User: My target is a NusG-like N-terminal domain-containing protein from unclassified Euryarchaeota, possibly just one domain of it. Where does my 84-residue minibinder sit?

Target: MDDRNLWILSYDVDGRDRSTASRVCHLIFGRKNTTTEAGITKPYEQAGFIHRPGVVWVGQSVLILPRGDAMELRRRLEGMGVSVGLGRLTIGDPDLTVFRRRRRRGTSS

Starting binder: SEREESRAEFFEVRLYVLVENYIHNGGDEETYELIYDFVRDNVSFARRALGNTRRKLAAGGLSERERRLWEVERRLLEEILREL

A model of the two together, with the target as the first chain:
């Protein structure tokens, strides 16, 4: 993975638009739930962007992620009518690890 | 304000999605850590969400699935906010 081509992506969703907000959250965090079709309940799983290699949710509506994923995420968010900010970063893996070790990993090192 | 309400609503949507994932994964540690960090970074919105969740549970009229989800959310919010 080429961490030298990392990008920061921010997005702005009106939380009062619950349908769009929910779709955005599922896109970012994934969805693991159940669906019922014709009276049959079965598992449903959709991976979110945070599950992709090198993607870090910094908090709020902000991610740091590889260029390809950033461009894809921007396109999908803009397709939902969501405003997106995008910027290139020069940040290495050691610096990025601080965000991944918010509580547990920081105390375990 | 409209901006604060939008942000509070989006907080609740994000928390709801994370709690759903937490339940479906059997209470996995990775999802718990995401929820913990999210609450810690948004304490005022999280306290508001706890109040809202308590009112929904007290009002009744929830399906068993809905009640279980809100009870898990309430418990997580109470536990996390107590630690902060």
């Amino acid at each position: 993975m080429d961490d030298r081509n990392l990008w920061i992506l921010s997005y702005d969703v009106d939380g009062r638009d619950r349908s769009t907000a929910s779709r955005v959250c599922h896109l970012i965090f994934g969805r693991k739930n159940t669906t019922t079709e014709a009276g049959i309940t079965k598992p449903y799983e959709q991976a979110g962007f945070i599950h992709r290699p090198g993607v870090v949710w910094v908090g709020q509506s902000v991610l740091i992620l590889p260029r390809g994923d950033a461009m894809e995420l921007r396109r999908r968010l803009e397709g939902m009518g969501v405003s997106v900010g995008l910027g290139r970063l020069t940040i290495g893996d050691p610096d990025l690890t601080v965000f991944r070790r918010r509580r547990r990993r920081g105390t375990s090192s | 304000s409209e901006r604060e309400e939008s942000r509070a609503e989006f907080f609740e949507v994000r928390l709801y999605v994370l709690v759903e994932n937490y339940i479906h994964n059997g209470g996995d540690e990775e999802t718990y850590e995401l929820i913990y960090d999210f609450v810690r970074d948004n304490v005022s919105f999280a306290r508001r969400a706890l109040g809202n969740t308590r009112r929904k549970l007290a009002a009744g009229g929830l399906s068993e699935r809905e009640r279980r989800l809100w009870e898990v959310e309430r418990r997580l919010l109470e536990e996390i906010l107590r630690e902060l």

Expert: The binder's first helix lies along the target's D14 to R16 loop and the helix after it, reaching K32. Its second helix meets target W57 and an arginine-rich tail. These structures, and every verdict on binding, are computed rather than measured. Each variant is compared with the parent, the best design so far.

User: Binder R14 touches target C25 and F29 and hydrogen-bonds to Q60 and S61. Is R to P at position 14 an improvement?

Expert: No, a large predicted step backward, with no reliable placement on the target. Proline removes those side-chain hydrogen bonds and probably distorts the first helix.

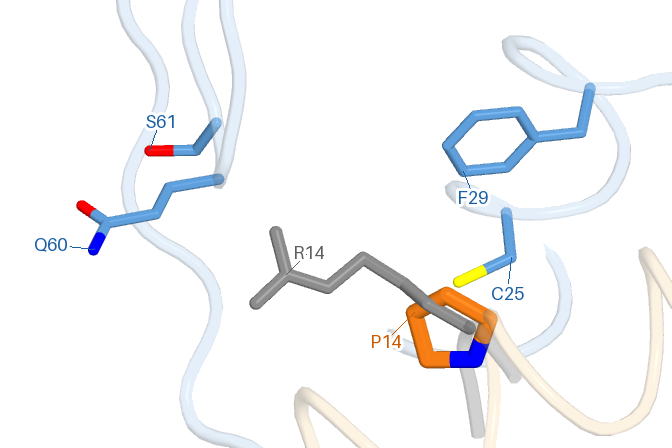
R to P at position 14 beside target C25, F29, Q60 and S61, with the old side chain gray, the new one orange and target residues blue. In every panel, a dashed line is a polar contact in that particular model; the description keeps to bonds found in a majority of the models.

User: Binder S6 hydrogen-bonds to target D14 and the G15 backbone. Can I order S to D at position 6 without losing binding?

Expert: No, predicted binding drops sharply, and the complex becomes uncertain. Aspartate may fit this close approach poorly, and it cannot donate a hydrogen bond as serine's hydroxyl does.

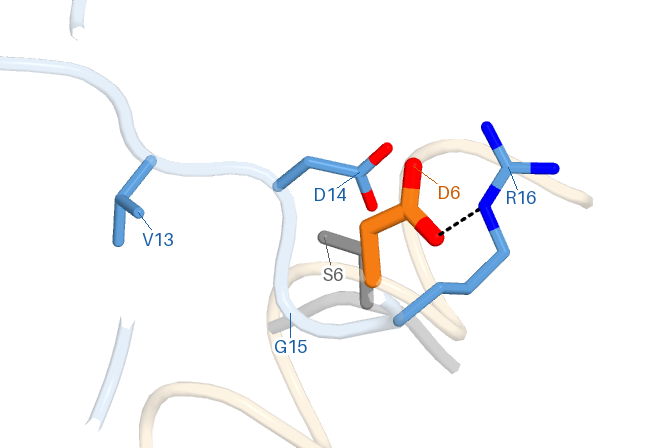
S to D at position 6, with target V13 through R16.

User: Binder F10 rests against target Y11, V13, G15, A21 and C25. Would F to D at position 10 leave binding unaffected?

Expert: No, binding is expected to fall steeply. No convincing arrangement emerges, probably because burying a charge in this largely nonpolar patch is costly.

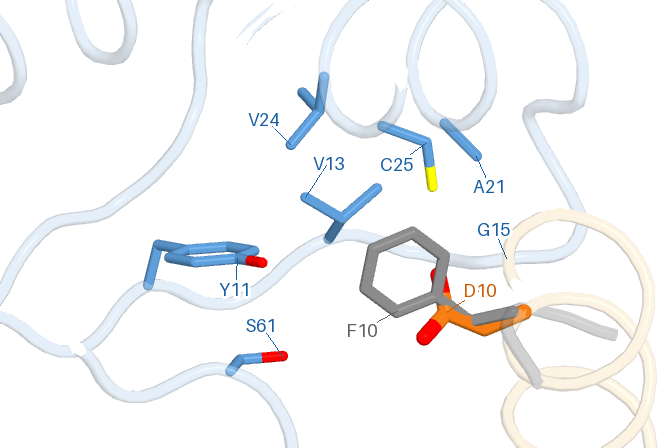
F to D at position 10, overlaid on the parent's pose, near target Y11, V13, A21 and C25.

User: Back to the serine that bonds to target D14 and G15. Does the variant with S to N at position 6 bind less well?

Expert: Yes, far less well in the prediction, and its placement is unclear. Asparagine is neutral, so charge alone cannot explain both losses here. The loop may need serine's small size and hydroxyl geometry.

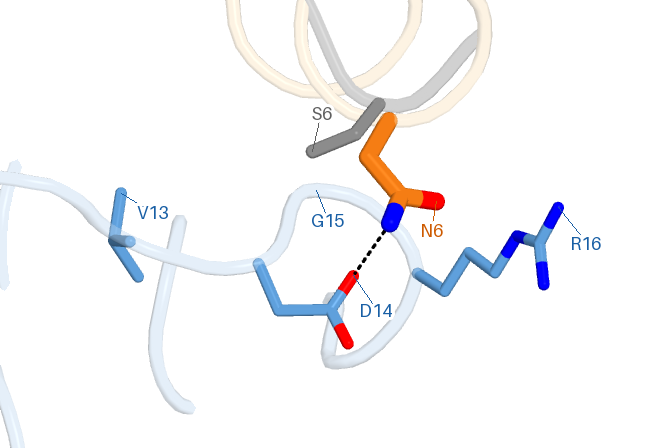
S to N at position 6, with target V13 through R16.

User: Binder Y16, on the first helix, has no consistent target contact. Is Y to E at position 16 favorable?

Expert: Yes, it is predicted to be strongly favorable, and this variant becomes the parent. E16 forms a salt bridge with target R18, which plausibly drives the gain by giving an idle position a complementary charge. Binder N21, H24 and Y36 also add contacts with target K32, N33 and R105, respectively.

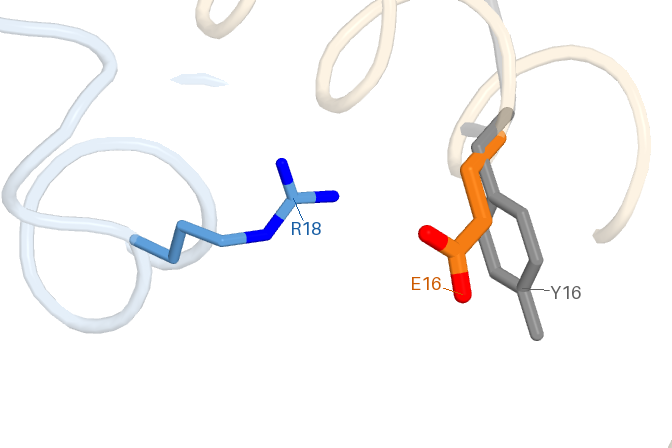
Y to E at position 16, with target R18.

User: Binder R40, on the second helix, only grazes target R102, R104 and R105. Tighter or looser after R to Y at position 40?

Expert: Neither, really, as modelled, so the parent stays. Y40 lies against target R103, while binder Y36 loses target R105 and binder E2 loses its salt bridge to target R16. These shifts may cancel out.

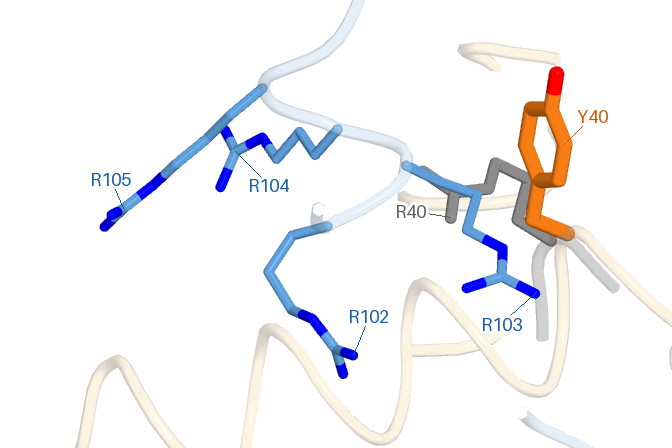
R to Y at position 40, with target R102 through R105.

User: Binder F10 now touches target Y11, V13, A21 and C25. Does F to W at position 10 improve on the parent?

Expert: No, it is a large predicted setback. W10 keeps those partners and hydrogen-bonds to target S61, and binder E9 gains a bond to the target's R16 backbone. However, binder E2, V13 and N21 lose contacts with target R16, S22 and K32, respectively. The bigger ring may nudge the whole helix out of place.

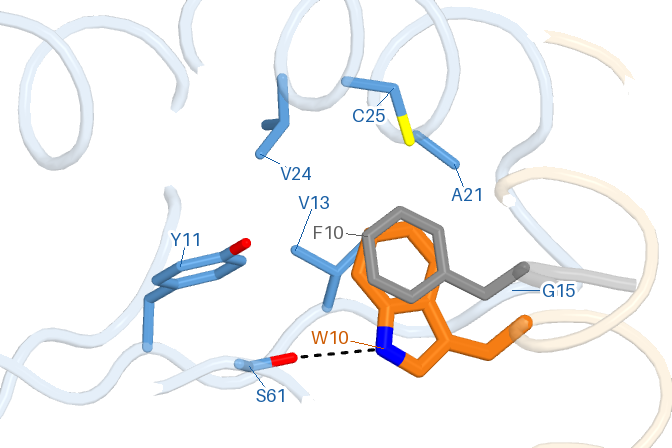
F to W at position 10, near target Y11, V13, A21, C25 and S61.

User: Binder E9 lies against target G15 and R16 and forms a salt bridge with R18. Can I safely order E to V at position 9?

Expert: No, binding is predicted to drop. V9 still touches G15 and R16, but the bridge disappears, as do the contacts of binder E2 with target R16 and binder Y36 with target R105. The lost bridge need not be the cause, since valine branches close to the backbone and may suit this helical position poorly.

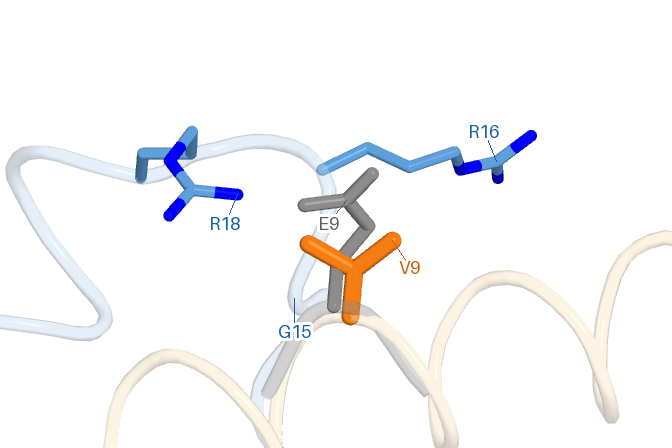
E to V at position 9, with target G15, R16 and R18.

User: Binder F38, on the second helix, leans on target W57. Is binding unaffected by F to V at position 38?

Expert: No, computed binding rises, making this the new parent. V38 still meets W57, and binder D37 now does too, although binder F10 loses target Y11. The smaller nonpolar side chain may let the second helix settle better against the tryptophan.

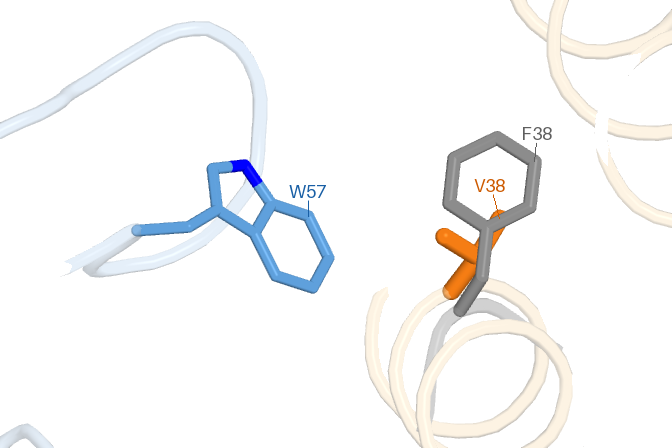
F to V at position 38, with target W57.

User: Binder Y32, also on the second helix, makes no lasting target contact. Does Y to W at position 32 weaken binding?

Expert: No, the variant is predicted to bind just as well. W32 reaches target R105, but touching a possibly mobile tail may add little. The parent is kept.

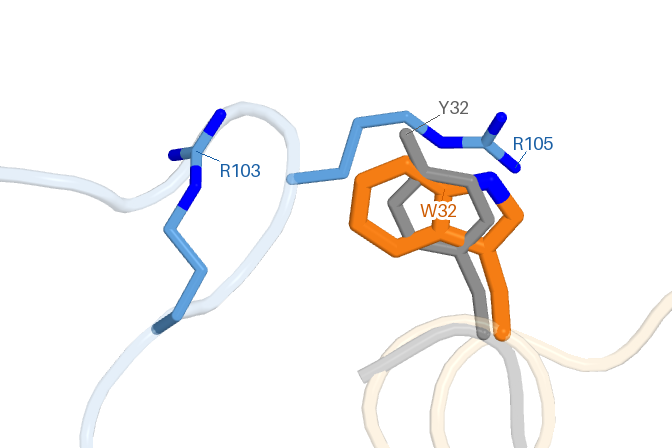
Y to W at position 32, with target R103 and R105.

User: Next door, binder E33 just brushes target R103. Is E to R at position 33 a favorable mutation?

Expert: It is neutral by prediction and is not carried forward. R33 only skims target T107, so the position is probably too peripheral for charge reversal to matter.

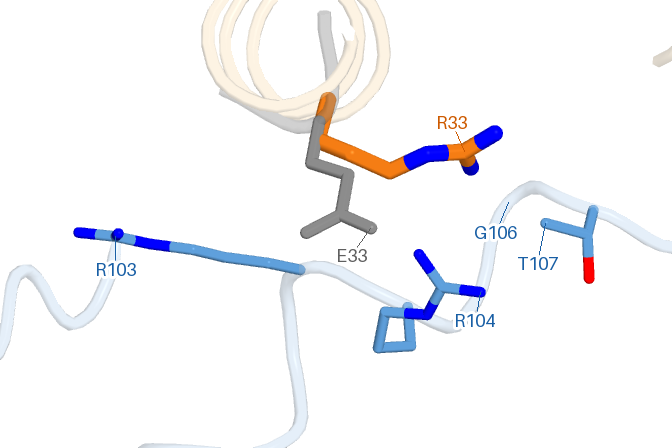
E to R at position 33, near target R103 and T107.

User: Binder H24, on the first helix, touches target K32 and N33 and hydrogen-bonds to the K32 backbone. Tighter or looser after H to G at position 24?

Expert: Neither, according to the prediction, and the parent stands. G24 hardly reaches K32, which suggests that histidine's contacts are dispensable.

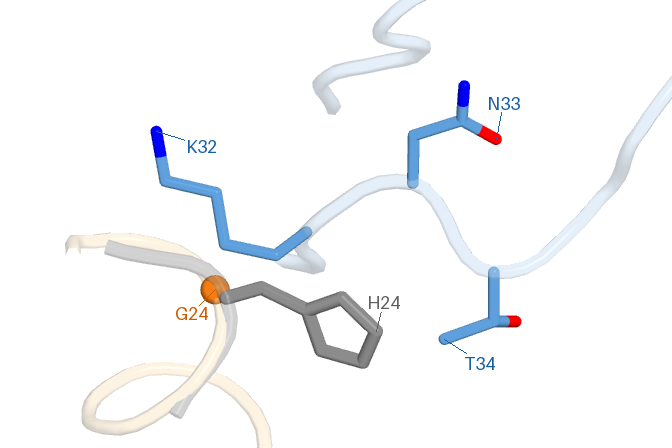
H to G at position 24, with target K32, N33 and T34.

User: Binder L77, on the fourth helix, has no regular target partner. Is L to I at position 77 an improvement?

Expert: No, predicted binding is roughly equal, so leucine stays. I77 has no partner either, and this conservative swap is probably too distant to matter.

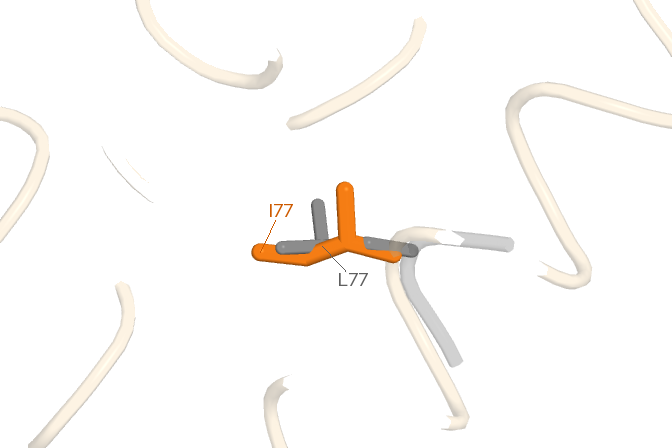
L to I at position 77, with no target residue near enough to draw.

User: Binder E9 still touches target G15 and R16 and pairs with R18. Can I order E to K at position 9 without losing binding?

Expert: Yes, binding is expected to hold steady, leaving the parent in place. K9 keeps the loop contacts without the salt bridge, so that bridge seems optional. Glutamate and lysine are both long and comfortable in helices, which may be what valine lacks, though valine is judged against an earlier parent.

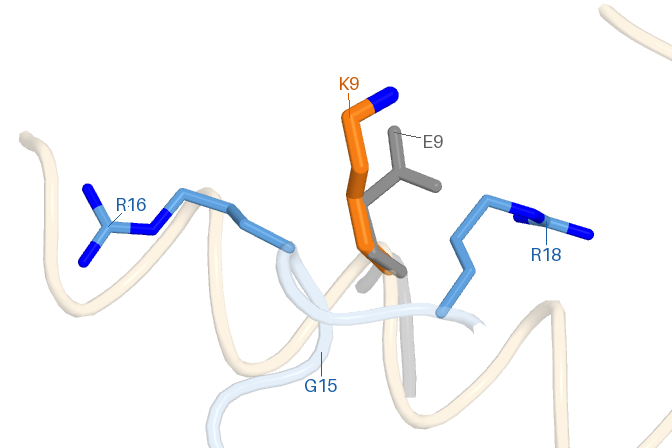
E to K at position 9, with target G15, R16 and R18.

User: Binder D37 sits against target W57. Would D to E at position 37 leave binding unaffected?

Expert: Yes, essentially unaffected as computed, so the mutation is not kept. The longer E37 retains W57 and forms a salt bridge with target R101, perhaps offset by the loss of binder E2's bridge to target R16.

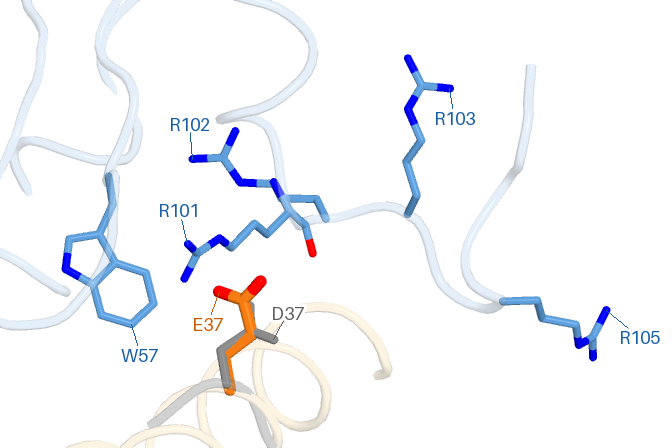
D to E at position 37, near target W57 and R101.

User: Binder F10 currently contacts target V13, A21 and C25. Does the variant with F to L at position 10 bind less well?

Expert: No, just as well in the prediction, and the parent is unchanged. L10 touches only target V13, and binder D37 loses target W57, but binder R14 gains contact with target Q60 and hydrogen bonds to Y11 and S61. Leucine keeps the position nonpolar, and those additions may compensate for its smaller surface.

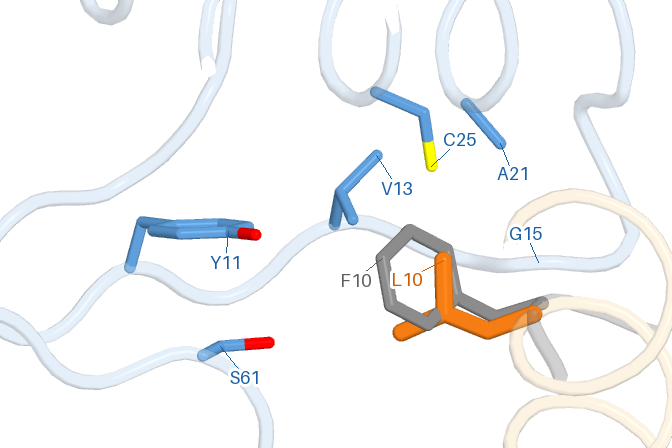
F to L at position 10, near target Y11, V13, A21, C25 and S61.

User: Which design is best overall?

Expert: The one with Y to E at position 16 and F to V at position 38. It is predicted to bind far better than the start, with a confidently modelled interface.

Final binder: SEREESRAEFFEVRLEVLVENYIHNGGDEETYELIYDVVRDNVSFARRALGNTRRKLAAGGLSERERRLWEVERRLLEEILREL

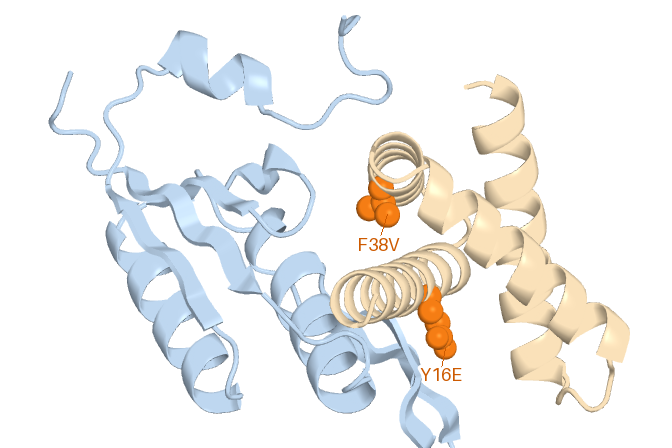
The final complex, with the target pale blue, the binder pale orange and the changed side chains, E16 and V38, as orange spheres.

User: What does this target want from a binder?

Expert: The predictions favor an interface carried by the binder's first helix: serine at position 6 against the target's D14 and G15 loop, phenylalanine or leucine at 10 in the nonpolar patch, and glutamate at 16 facing target R18. Arginine at 14 spans target C25, F29 and Q60, though it is compared only with proline. On the second helix, valine is preferred to phenylalanine at 38, beside target W57.

Binder position 9 accepts glutamate or lysine, and positions 24, 32, 33, 37, 40 and 77 each tolerate the one substitution tried. The predictions argue against aspartate or asparagine at 6, valine at 9, charged aspartate or bulky tryptophan at 10, and proline at 14.